# Antibody Fv variants against GALT-1

The target is beta-1,4-galactosyltransferase GALT-1 from Caenorhabditis elegans.

Target sequence: KMSICVPALFGNGYDAKRIVEFIELNTLQGIEKIYIYTNQKELDGSMKKTLKYYSDNHKITLIDYTLPFREDGVWYHGQLATVTDCLLRNTGITKYTFFNDFDEFFVPVIKSRTLFETISGLFEDPTIGSQRTALKYINAKIKSAPYSLKNIVSEKRIETRFTKCVVRPEMVFEQGIHHTSRVIQDNYKTVSHGGSLLRVYHYKDK

Starting Fv, numbered sequentially along each chain: VH: QVQLVESGGGVVQPGRSLRLSCAASGFTFSSYFMNWVRQAPGKGLEWVAVIWTDGDEEYYADSVEGRFTISRDNSKNTLYLQMNGLRAEDTAVYYCARELYITDLEFDYWGQGTLVTVSS VL: EIVLTQSPDFQSVTPKEKVTITCRASQRISSMLHWYQQKPDQSPKLLIKTASESFSGVPSRFSGSGSGTDFTLTINSLEAEDAAAYYCHQFYQWPYTFGPGTKVDIK

This is the structural model for those sequences.
Amino acid sequence: KMSICVPALFGNGYDAKRIVEFIELNTLQGIEKIYIYTNQKELDGSMKKTLKYYSDNHKITLIDYTLPFREDGVWYHGQLATVTDCLLRNTGITKYTFFNDFDEFFVPVIKSRTLFETISGLFEDPTIGSQRTALKYINAKIKSAPYSLKNIVSEKRIETRFTKCVVRPEMVFEQGIHHTSRVIQDNYKTVSHGGSLLRVYHYKDK
Amino acid sequence: QVQLVESGGGVVQPGRSLRLSCAASGFTFSSYFMNWVRQAPGKGLEWVAVIWTDGDEEYYADSVEGRFTISRDNSKNTLYLQMNGLRAEDTAVYYCARELYITDLEFDYWGQGTLVTVSS
Amino acid sequence: EIVLTQSPDFQSVTPKEKVTITCRASQRISSMLHWYQQKPDQSPKLLIKTASESFSGVPSRFSGSGSGTDFTLTINSLEAEDAAAYYCHQFYQWPYTFGPGTKVDIK
């Protein structure tokens, strides 16, 4: 019913502990499949073991992703290709697909509601193909699950130019990293959620 | 017993500032979102602003954005509304209300209100 | 912004009669709507949450229904103490909005 596409290149200072946290917390929220794009040559032994475990348990799909050139010299940082591939993998299969980095979490504001219940409410209008919401930056020193609002220490601003999307994959023609560029039919909509029901938390590591 | 008590209302000239307070007791203040809702005399309810538990998320109605600032001091169990650039249309009873994010974002307790009158 | 409208603006009703109040949203909001009661010179009180769930202590004569854009509050047998203004409120997104209110009086 729900999947995550991690379109950002995953290779910069690998941390198996963070990947475990990402997969486990999202699985607890009801995410059934996570698509991870990685350069397999850059994985250390601990990371390979972790990713193999989750792949063998059908929690993730690993896609080997190696750019033939550095990210410099293209408008996007090579992420659009992974976004498009992941969108296509989910079209006709997944009801709701999230596009976020491994340090970002979609979290329901109402604690008694599941992520699926929250998303289903936001998509009650059958013409909505995409929901976009702003990121909130969170200090990485927080030790609890990202869906616990009581344990969050955050920066004082919401970053509106950096938004993340959850979509109905079958209704999207062109997906970007921070927005849906085009839906497949004129009567389908992209909307921005004002934040009362769903938040995206971005955990800074420093 | 849950109590929310607003104070700081009064008569003020247009363009001036006023600061409202809402003293909370009988519950764990830091565990609730807090809201200001106002009601002009003889009129309906108008949502003004919300602030989340740690004070880092604030949202405002369009009619007050840029002029009003909601804030909270969890160590003093107090909610505030700083109102700058007051206009005649800001004349209202101002209620504070707690919002229960555990269930359905309902406003389950409201204060008695404090009257703000903006007139020349 | 989600605009809520209410109908009627005012009604005067004989005791024990049925009262029906409607609220309409300018876009679909699922069941993400609450109803509040405000008696004269009092603060609002929560009555119905999520369109249809009675809040604790609310008399059984009050009920709510609806989803999407059209919502109804019903008082099955009006009591004297029910003379009040009734407001719908959407929590689907910020900015939060209220309907303009429906005043109910006793004939």

Every structure and every effect on binding described here is predicted by computation, not measured.

## VH Asp54 to Gln

Swapping VH Asp54 to Gln makes predicted affinity fall sharply relative to the starting Fv, which serves as the template. The aspartate, in CDR-H2, only grazes target Ile152, yet the mutant cannot be placed reliably on the target. So faint a contact does not explain the drop, although the lost negative charge may matter. The template is unchanged.

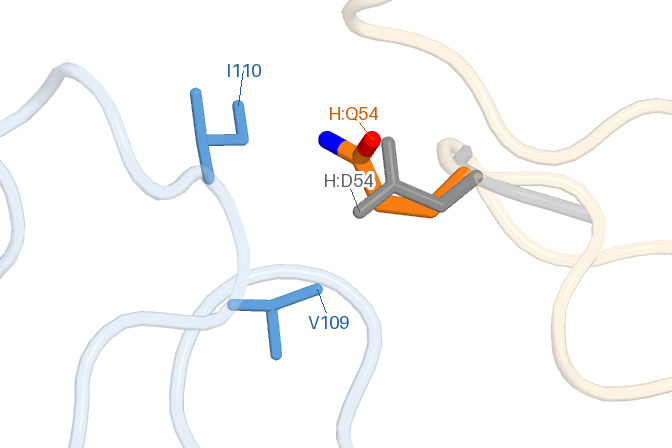
VH Asp54 to Gln with target Val109 and Ile110, the template overlaid on the mutant pose (old side chain gray, new one orange, target residues blue). In every panel, a dashed line is a polar contact in that particular model; the text follows the consensus of the predictions, so the two can differ.

## VH Asp54 to Glu

With VH Asp54 changed to Glu, the mutant ranks higher than the template. The glutamate makes no consistent target contact, and VL Phe91 loses its packing against target Ile110, so the contacts do not account for the gain. Glu and Gln are similar in size, which suggests that this position favors a negative charge. This mutant becomes the template.

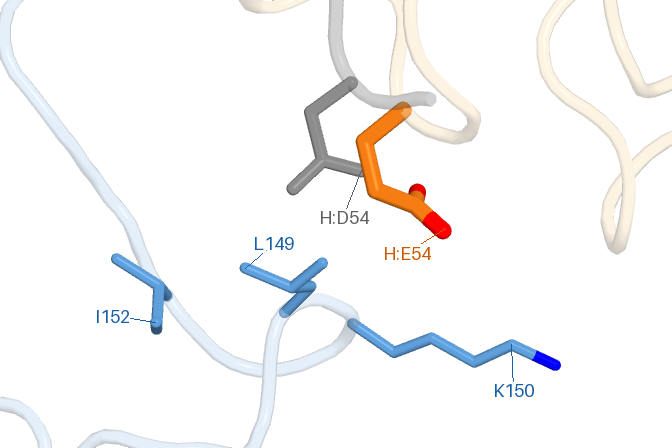
VH Asp54 to Glu, shown with target Leu149, Lys150 and Ile152.

## VL Ser30 to Tyr

When VL Ser30 becomes Tyr, computed binding goes down steeply. The small CDR-L1 serine rests against Gly121 and Glu124 on a target helix, whereas the mutant has no well-defined binding mode. A phenol ring may be too bulky for such a close approach. Ser30 stays in VL.

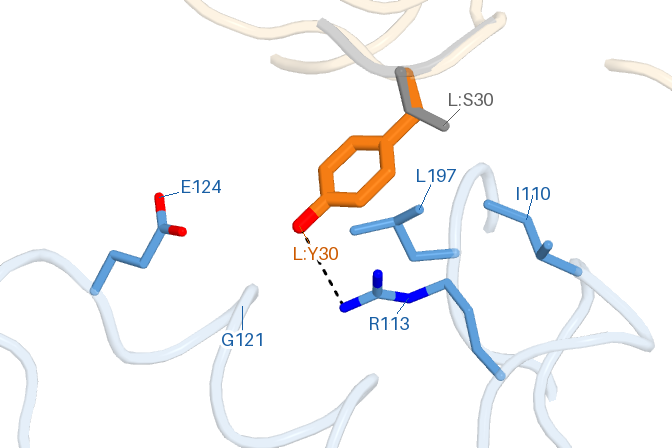
VL Ser30 to Tyr in overlay, with target residues including Gly121, Glu124 and Leu197.

## VL Tyr92 to His

The VL Tyr92 to His mutant scores far below the template. In CDR-L3, the tyrosine lies against target Leu122 and hydrogen-bonds to that residue's backbone, while its own backbone bonds to target Ser196. With histidine, the modelled complex is uncertain. The shorter, more polar ring probably cannot reproduce both the packing and the reach of the tyrosine hydroxyl, and the swap is dropped.

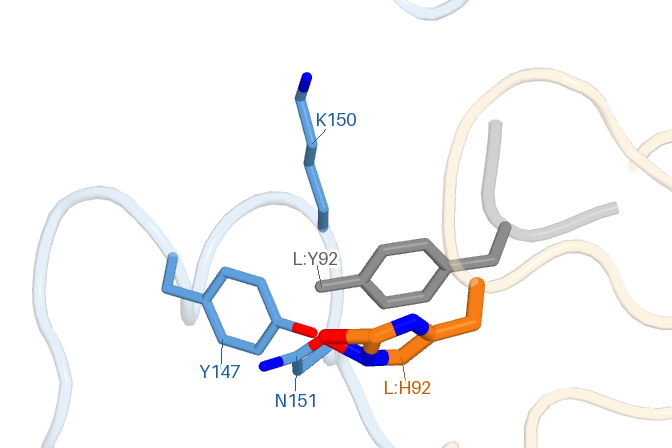
Overlay of VL Tyr92 to His, with target Tyr147, Lys150 and Asn151.

## VH Asp104 to Ile

Changing VH Asp104 to Ile gives a mutant that ranks much lower. The CDR-H3 aspartate forms a salt bridge with target Arg113, and no dependable pose emerges after the swap. A hydrocarbon side chain cannot balance the arginine's charge, which is a likely reason for the loss. The template keeps its aspartate.

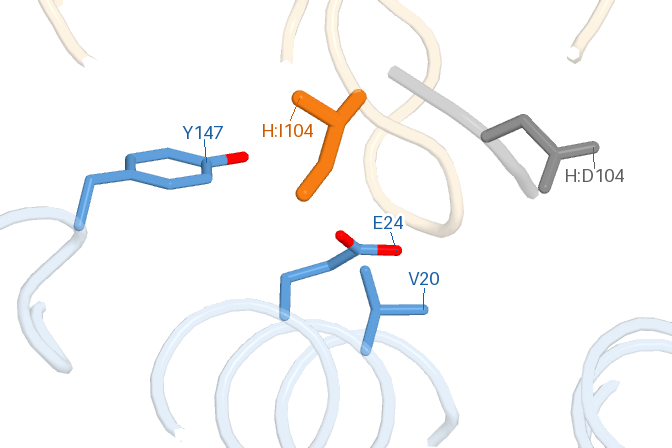
VH Asp104 to Ile in overlay, with target Val20, Glu24 and Tyr147.

## VL Thr50 to Arg and VL Gln93 to Asn

With VL Thr50 swapped to Arg and VL Gln93 to Asn, predicted affinity rises. In CDR-L2, the threonine hardly reaches target Arg113, while the new arginine packs against it despite their shared positive charge. In CDR-L3, the glutamine bonds through its backbone to target Ser196; the shorter asparagine instead hydrogen-bonds to target His193 and the backbone of target Gly194. VL Phe91 also loses its backbone bond to target Ser196.

The new hydrogen bonds may outweigh the charge repulsion, but neither swap is tested alone, so the gain belongs to the pair. Both enter the template.

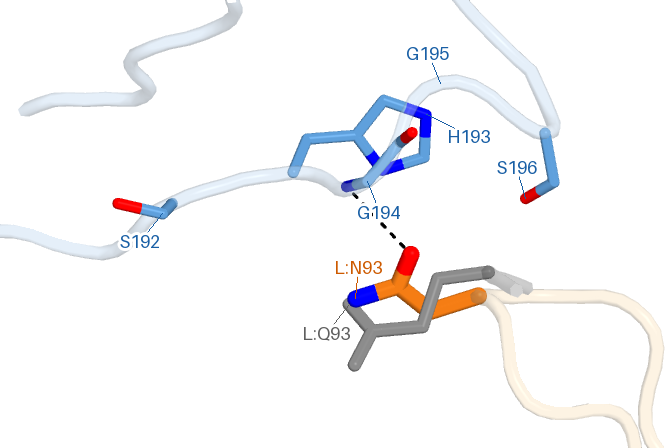
VL Gln93 to Asn, with the target segment from Ser192 to Ser196.

## VL Ser30 to Tyr and VL Arg50 to Gln

Combining VL Ser30 to Tyr with VL Arg50 to Gln yields a mutant that scores far below the template. The serine's contacts with target Gly121 and Glu124, and the arginine's with target Arg113, give way to an unresolved interface. The tyrosine swap is damaging on its own in an earlier template and could suffice here, so little can be inferred about the glutamine. Neither is kept.

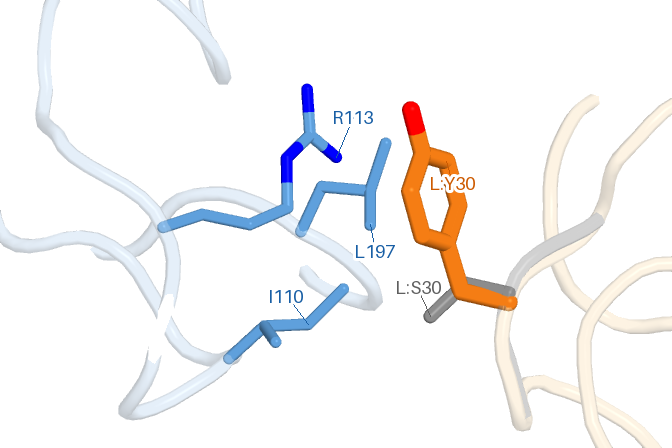
Overlay of VL Ser30 to Tyr, with target Ile110, Arg113 and Leu197.

## VL Phe91 to Gln

After the swap of VL Phe91 to Gln, computed binding goes down by a wide margin. The CDR-L3 phenylalanine leans on target Leu197, and the mutant's position on the target is uncertain. A polar amide is presumably a poor substitute for an aromatic ring beside leucine. The phenylalanine remains.

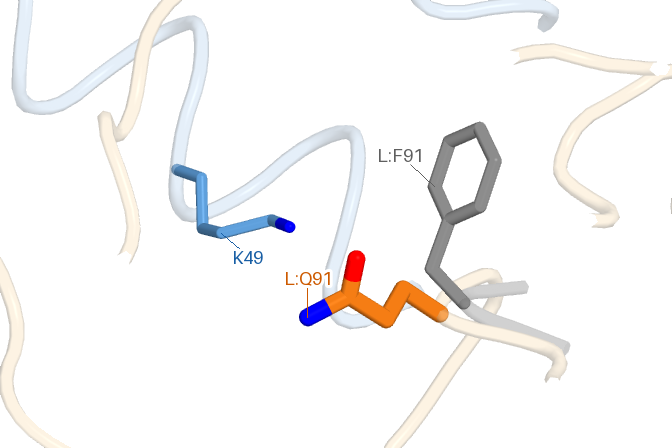
VL Phe91 to Gln in overlay, with target Lys49.

## VH Glu57 to Met

VH Glu57 to Met ranks far lower than the template. The CDR-H2 glutamate lies along target Lys136 and forms salt bridges with it and with target Arg199. Methionine offers similar length without the charge, and its contacts cannot be assigned with confidence. This points to charge pairing as the glutamate's main contribution, and the template retains it.

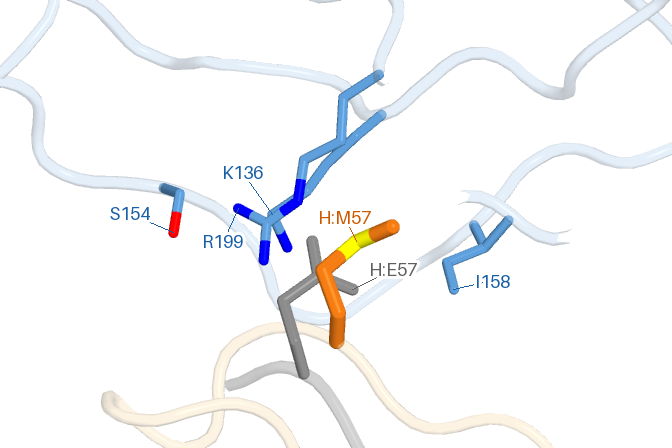
VH Glu57 to Met, with target Lys136, Ser154, Ile158 and Arg199.

## VH Ile102 to Leu and VL Ser30 to His

When VH Ile102 becomes Leu and VL Ser30 becomes His, predicted affinity falls steeply. In the template, the CDR-H3 isoleucine touches target Lys111 and bonds through its backbone to target Ser112, while the serine meets target Gly121 and Glu124. The mutant yields no trustworthy pose. Crowding by a ring at VL position 30 would agree with the tyrosine mutants, though the leucine may contribute too. Both swaps are discarded.

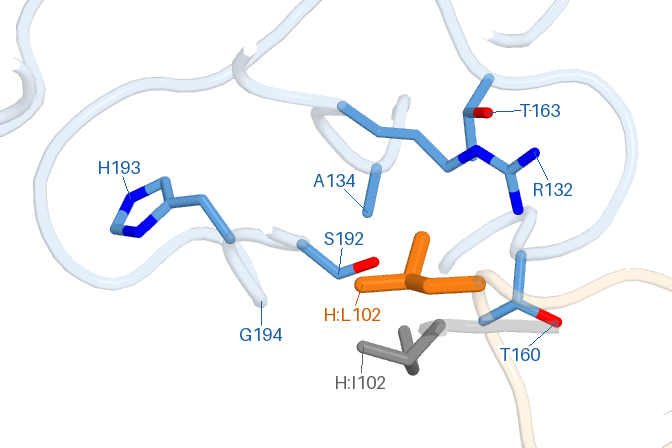
Overlay of VH Ile102 to Leu, with target residues including Arg132, Thr160 and His193.

## VH Asp56 to Trp

The mutant carrying VH Asp56 to Trp scores far below the template. This CDR-H2 aspartate hydrogen-bonds to target Ser154 and, through its backbone, to target Lys136. With tryptophan, the Fv has no clear placement. Added bulk, lost hydrogen bonding and lost charge near a lysine are all plausible causes. The aspartate is retained.

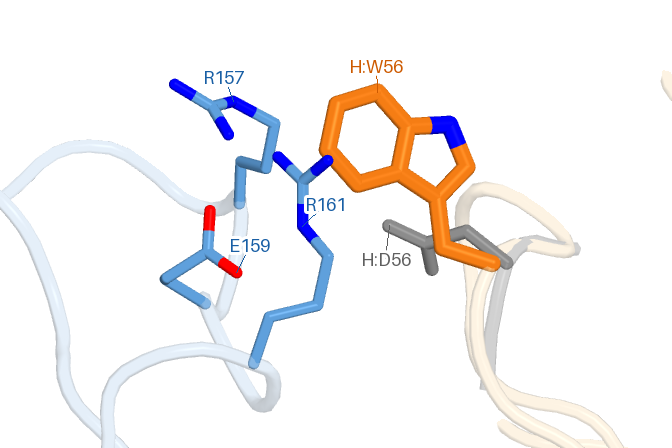
VH Asp56 to Trp in overlay, with target Arg157, Glu159 and Arg161.

## VH Ile102 to Glu and VL Met32 to Tyr

With VH Ile102 changed to Glu and VL Met32 to Tyr, computed binding goes up slightly. The glutamate preserves the packing against target Lys111 and the backbone bonds to target Ser112, and adds a salt bridge to that lysine. In CDR-L1, the tyrosine covers target Gly121 and Leu197, as the methionine does. Elsewhere, VH Tyr59 gains a hydrogen bond to target Arg199.

The added charge pair is a reasonable source of the small gain, but the effects of the swaps cannot be separated. Both are carried into the template.

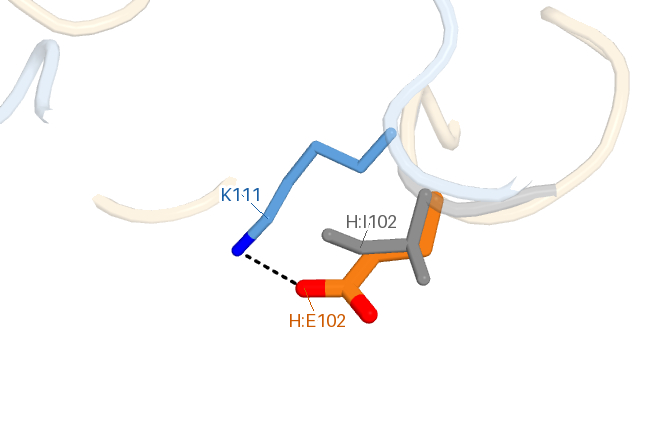
VH Ile102 to Glu, shown with target Lys111.

## VL Trp94 to Lys

Swapping VL Trp94 to Lys produces a large fall in predicted affinity. The CDR-L3 indole spreads over target Gly194, Gly195 and Ser196, whereas the lysine mutant lacks a reliable interface. A glycine-rich loop exposes its backbone, which probably suits a broad, flat ring better than a flexible charged chain. The tryptophan stays.

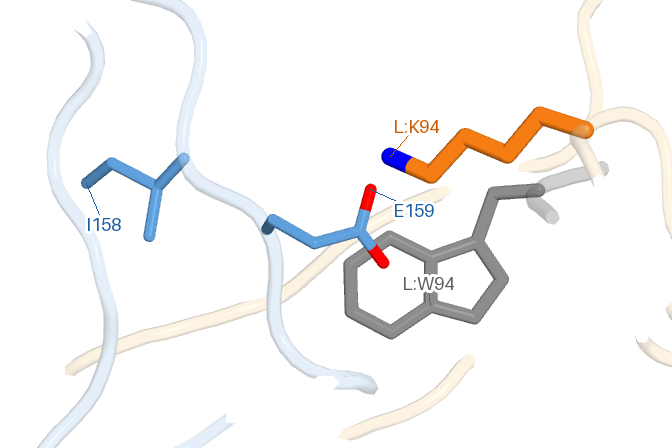
Overlay of VL Trp94 to Lys, with target Ile158 and Glu159.

## VH Asp104 to Phe and VL Tyr32 to Ile

Together, VH Asp104 to Phe and VL Tyr32 to Ile rank much lower than the template. The swaps remove the carboxylate that pairs with target Arg113 and the ring that covers target Gly121 and Leu197, and no convincing pose results. The loss of the salt bridge could be enough, as the VH Asp104 to Ile mutant suggests, leaving the effect of the VL swap unknown. Neither is adopted.

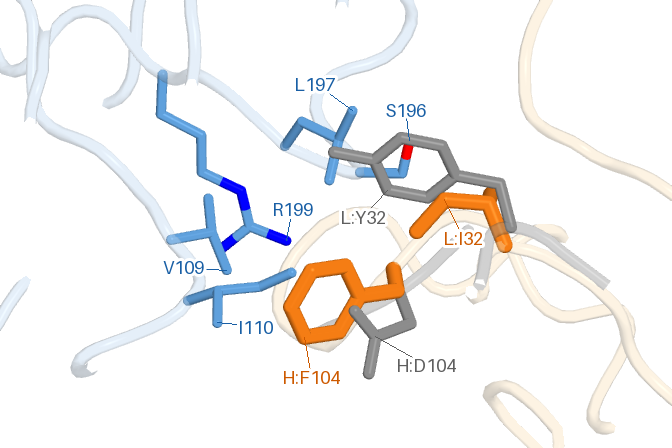
VH Asp104 to Phe and VL Tyr32 to Ile in overlay, with target residues including Ile110, Leu197 and Arg199.

## The final template and what the predictions favor

The highest-ranked design carries VH Asp54 to Glu, VH Ile102 to Glu, VL Met32 to Tyr, VL Thr50 to Arg and VL Gln93 to Asn. It scores far above the starting Fv, and its interface is predicted with confidence.

Final Fv: VH: QVQLVESGGGVVQPGRSLRLSCAASGFTFSSYFMNWVRQAPGKGLEWVAVIWTEGDEEYYADSVEGRFTISRDNSKNTLYLQMNGLRAEDTAVYYCARELYETDLEFDYWGQGTLVTVSS VL: EIVLTQSPDFQSVTPKEKVTITCRASQRISSYLHWYQQKPDQSPKLLIKRASESFSGVPSRFSGSGSGTDFTLTINSLEAEDAAAYYCHQFYNWPYTFGPGTKVDIK

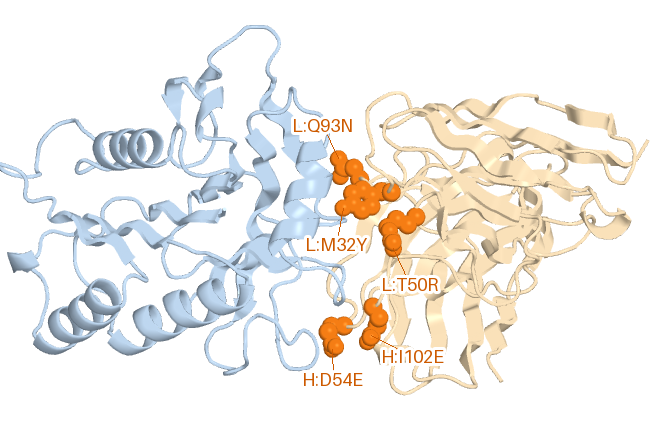
The whole final complex, with the target pale blue, the Fv pale orange and side chains that differ from the start as orange spheres.

On VH, the predictions favor acidic side chains facing the target's basic residues: Glu57 beside target Lys136 and Arg199, Asp104 with target Arg113 and, on weaker evidence, Glu102 with target Lys111. They also prefer Asp to Trp at VH position 56 and Glu at VH position 54, although neither makes a steady contact in the final model. VH Phe33 and Trp52 against target Val109, and the CDR-H3 backbone bonds to target Lys111 and Ser112, are present in both the starting and final designs, but their importance is untested.

On VL, the predictions favor aromatic rings in CDR-L3: Phe91 on target Leu197, Tyr92 on target Leu122 and Trp94 over target Gly194 to Ser196. A small residue suits VL position 30, next to the target helix. VL Tyr32, Arg50 and Asn93 are supported only as parts of paired swaps.

The changes to avoid, by these predictions, are uncharged replacements at VH positions 54, 56, 57 and 104, bulky rings at VL position 30, and smaller, more polar side chains in place of the aromatics at VL positions 91, 92 and 94.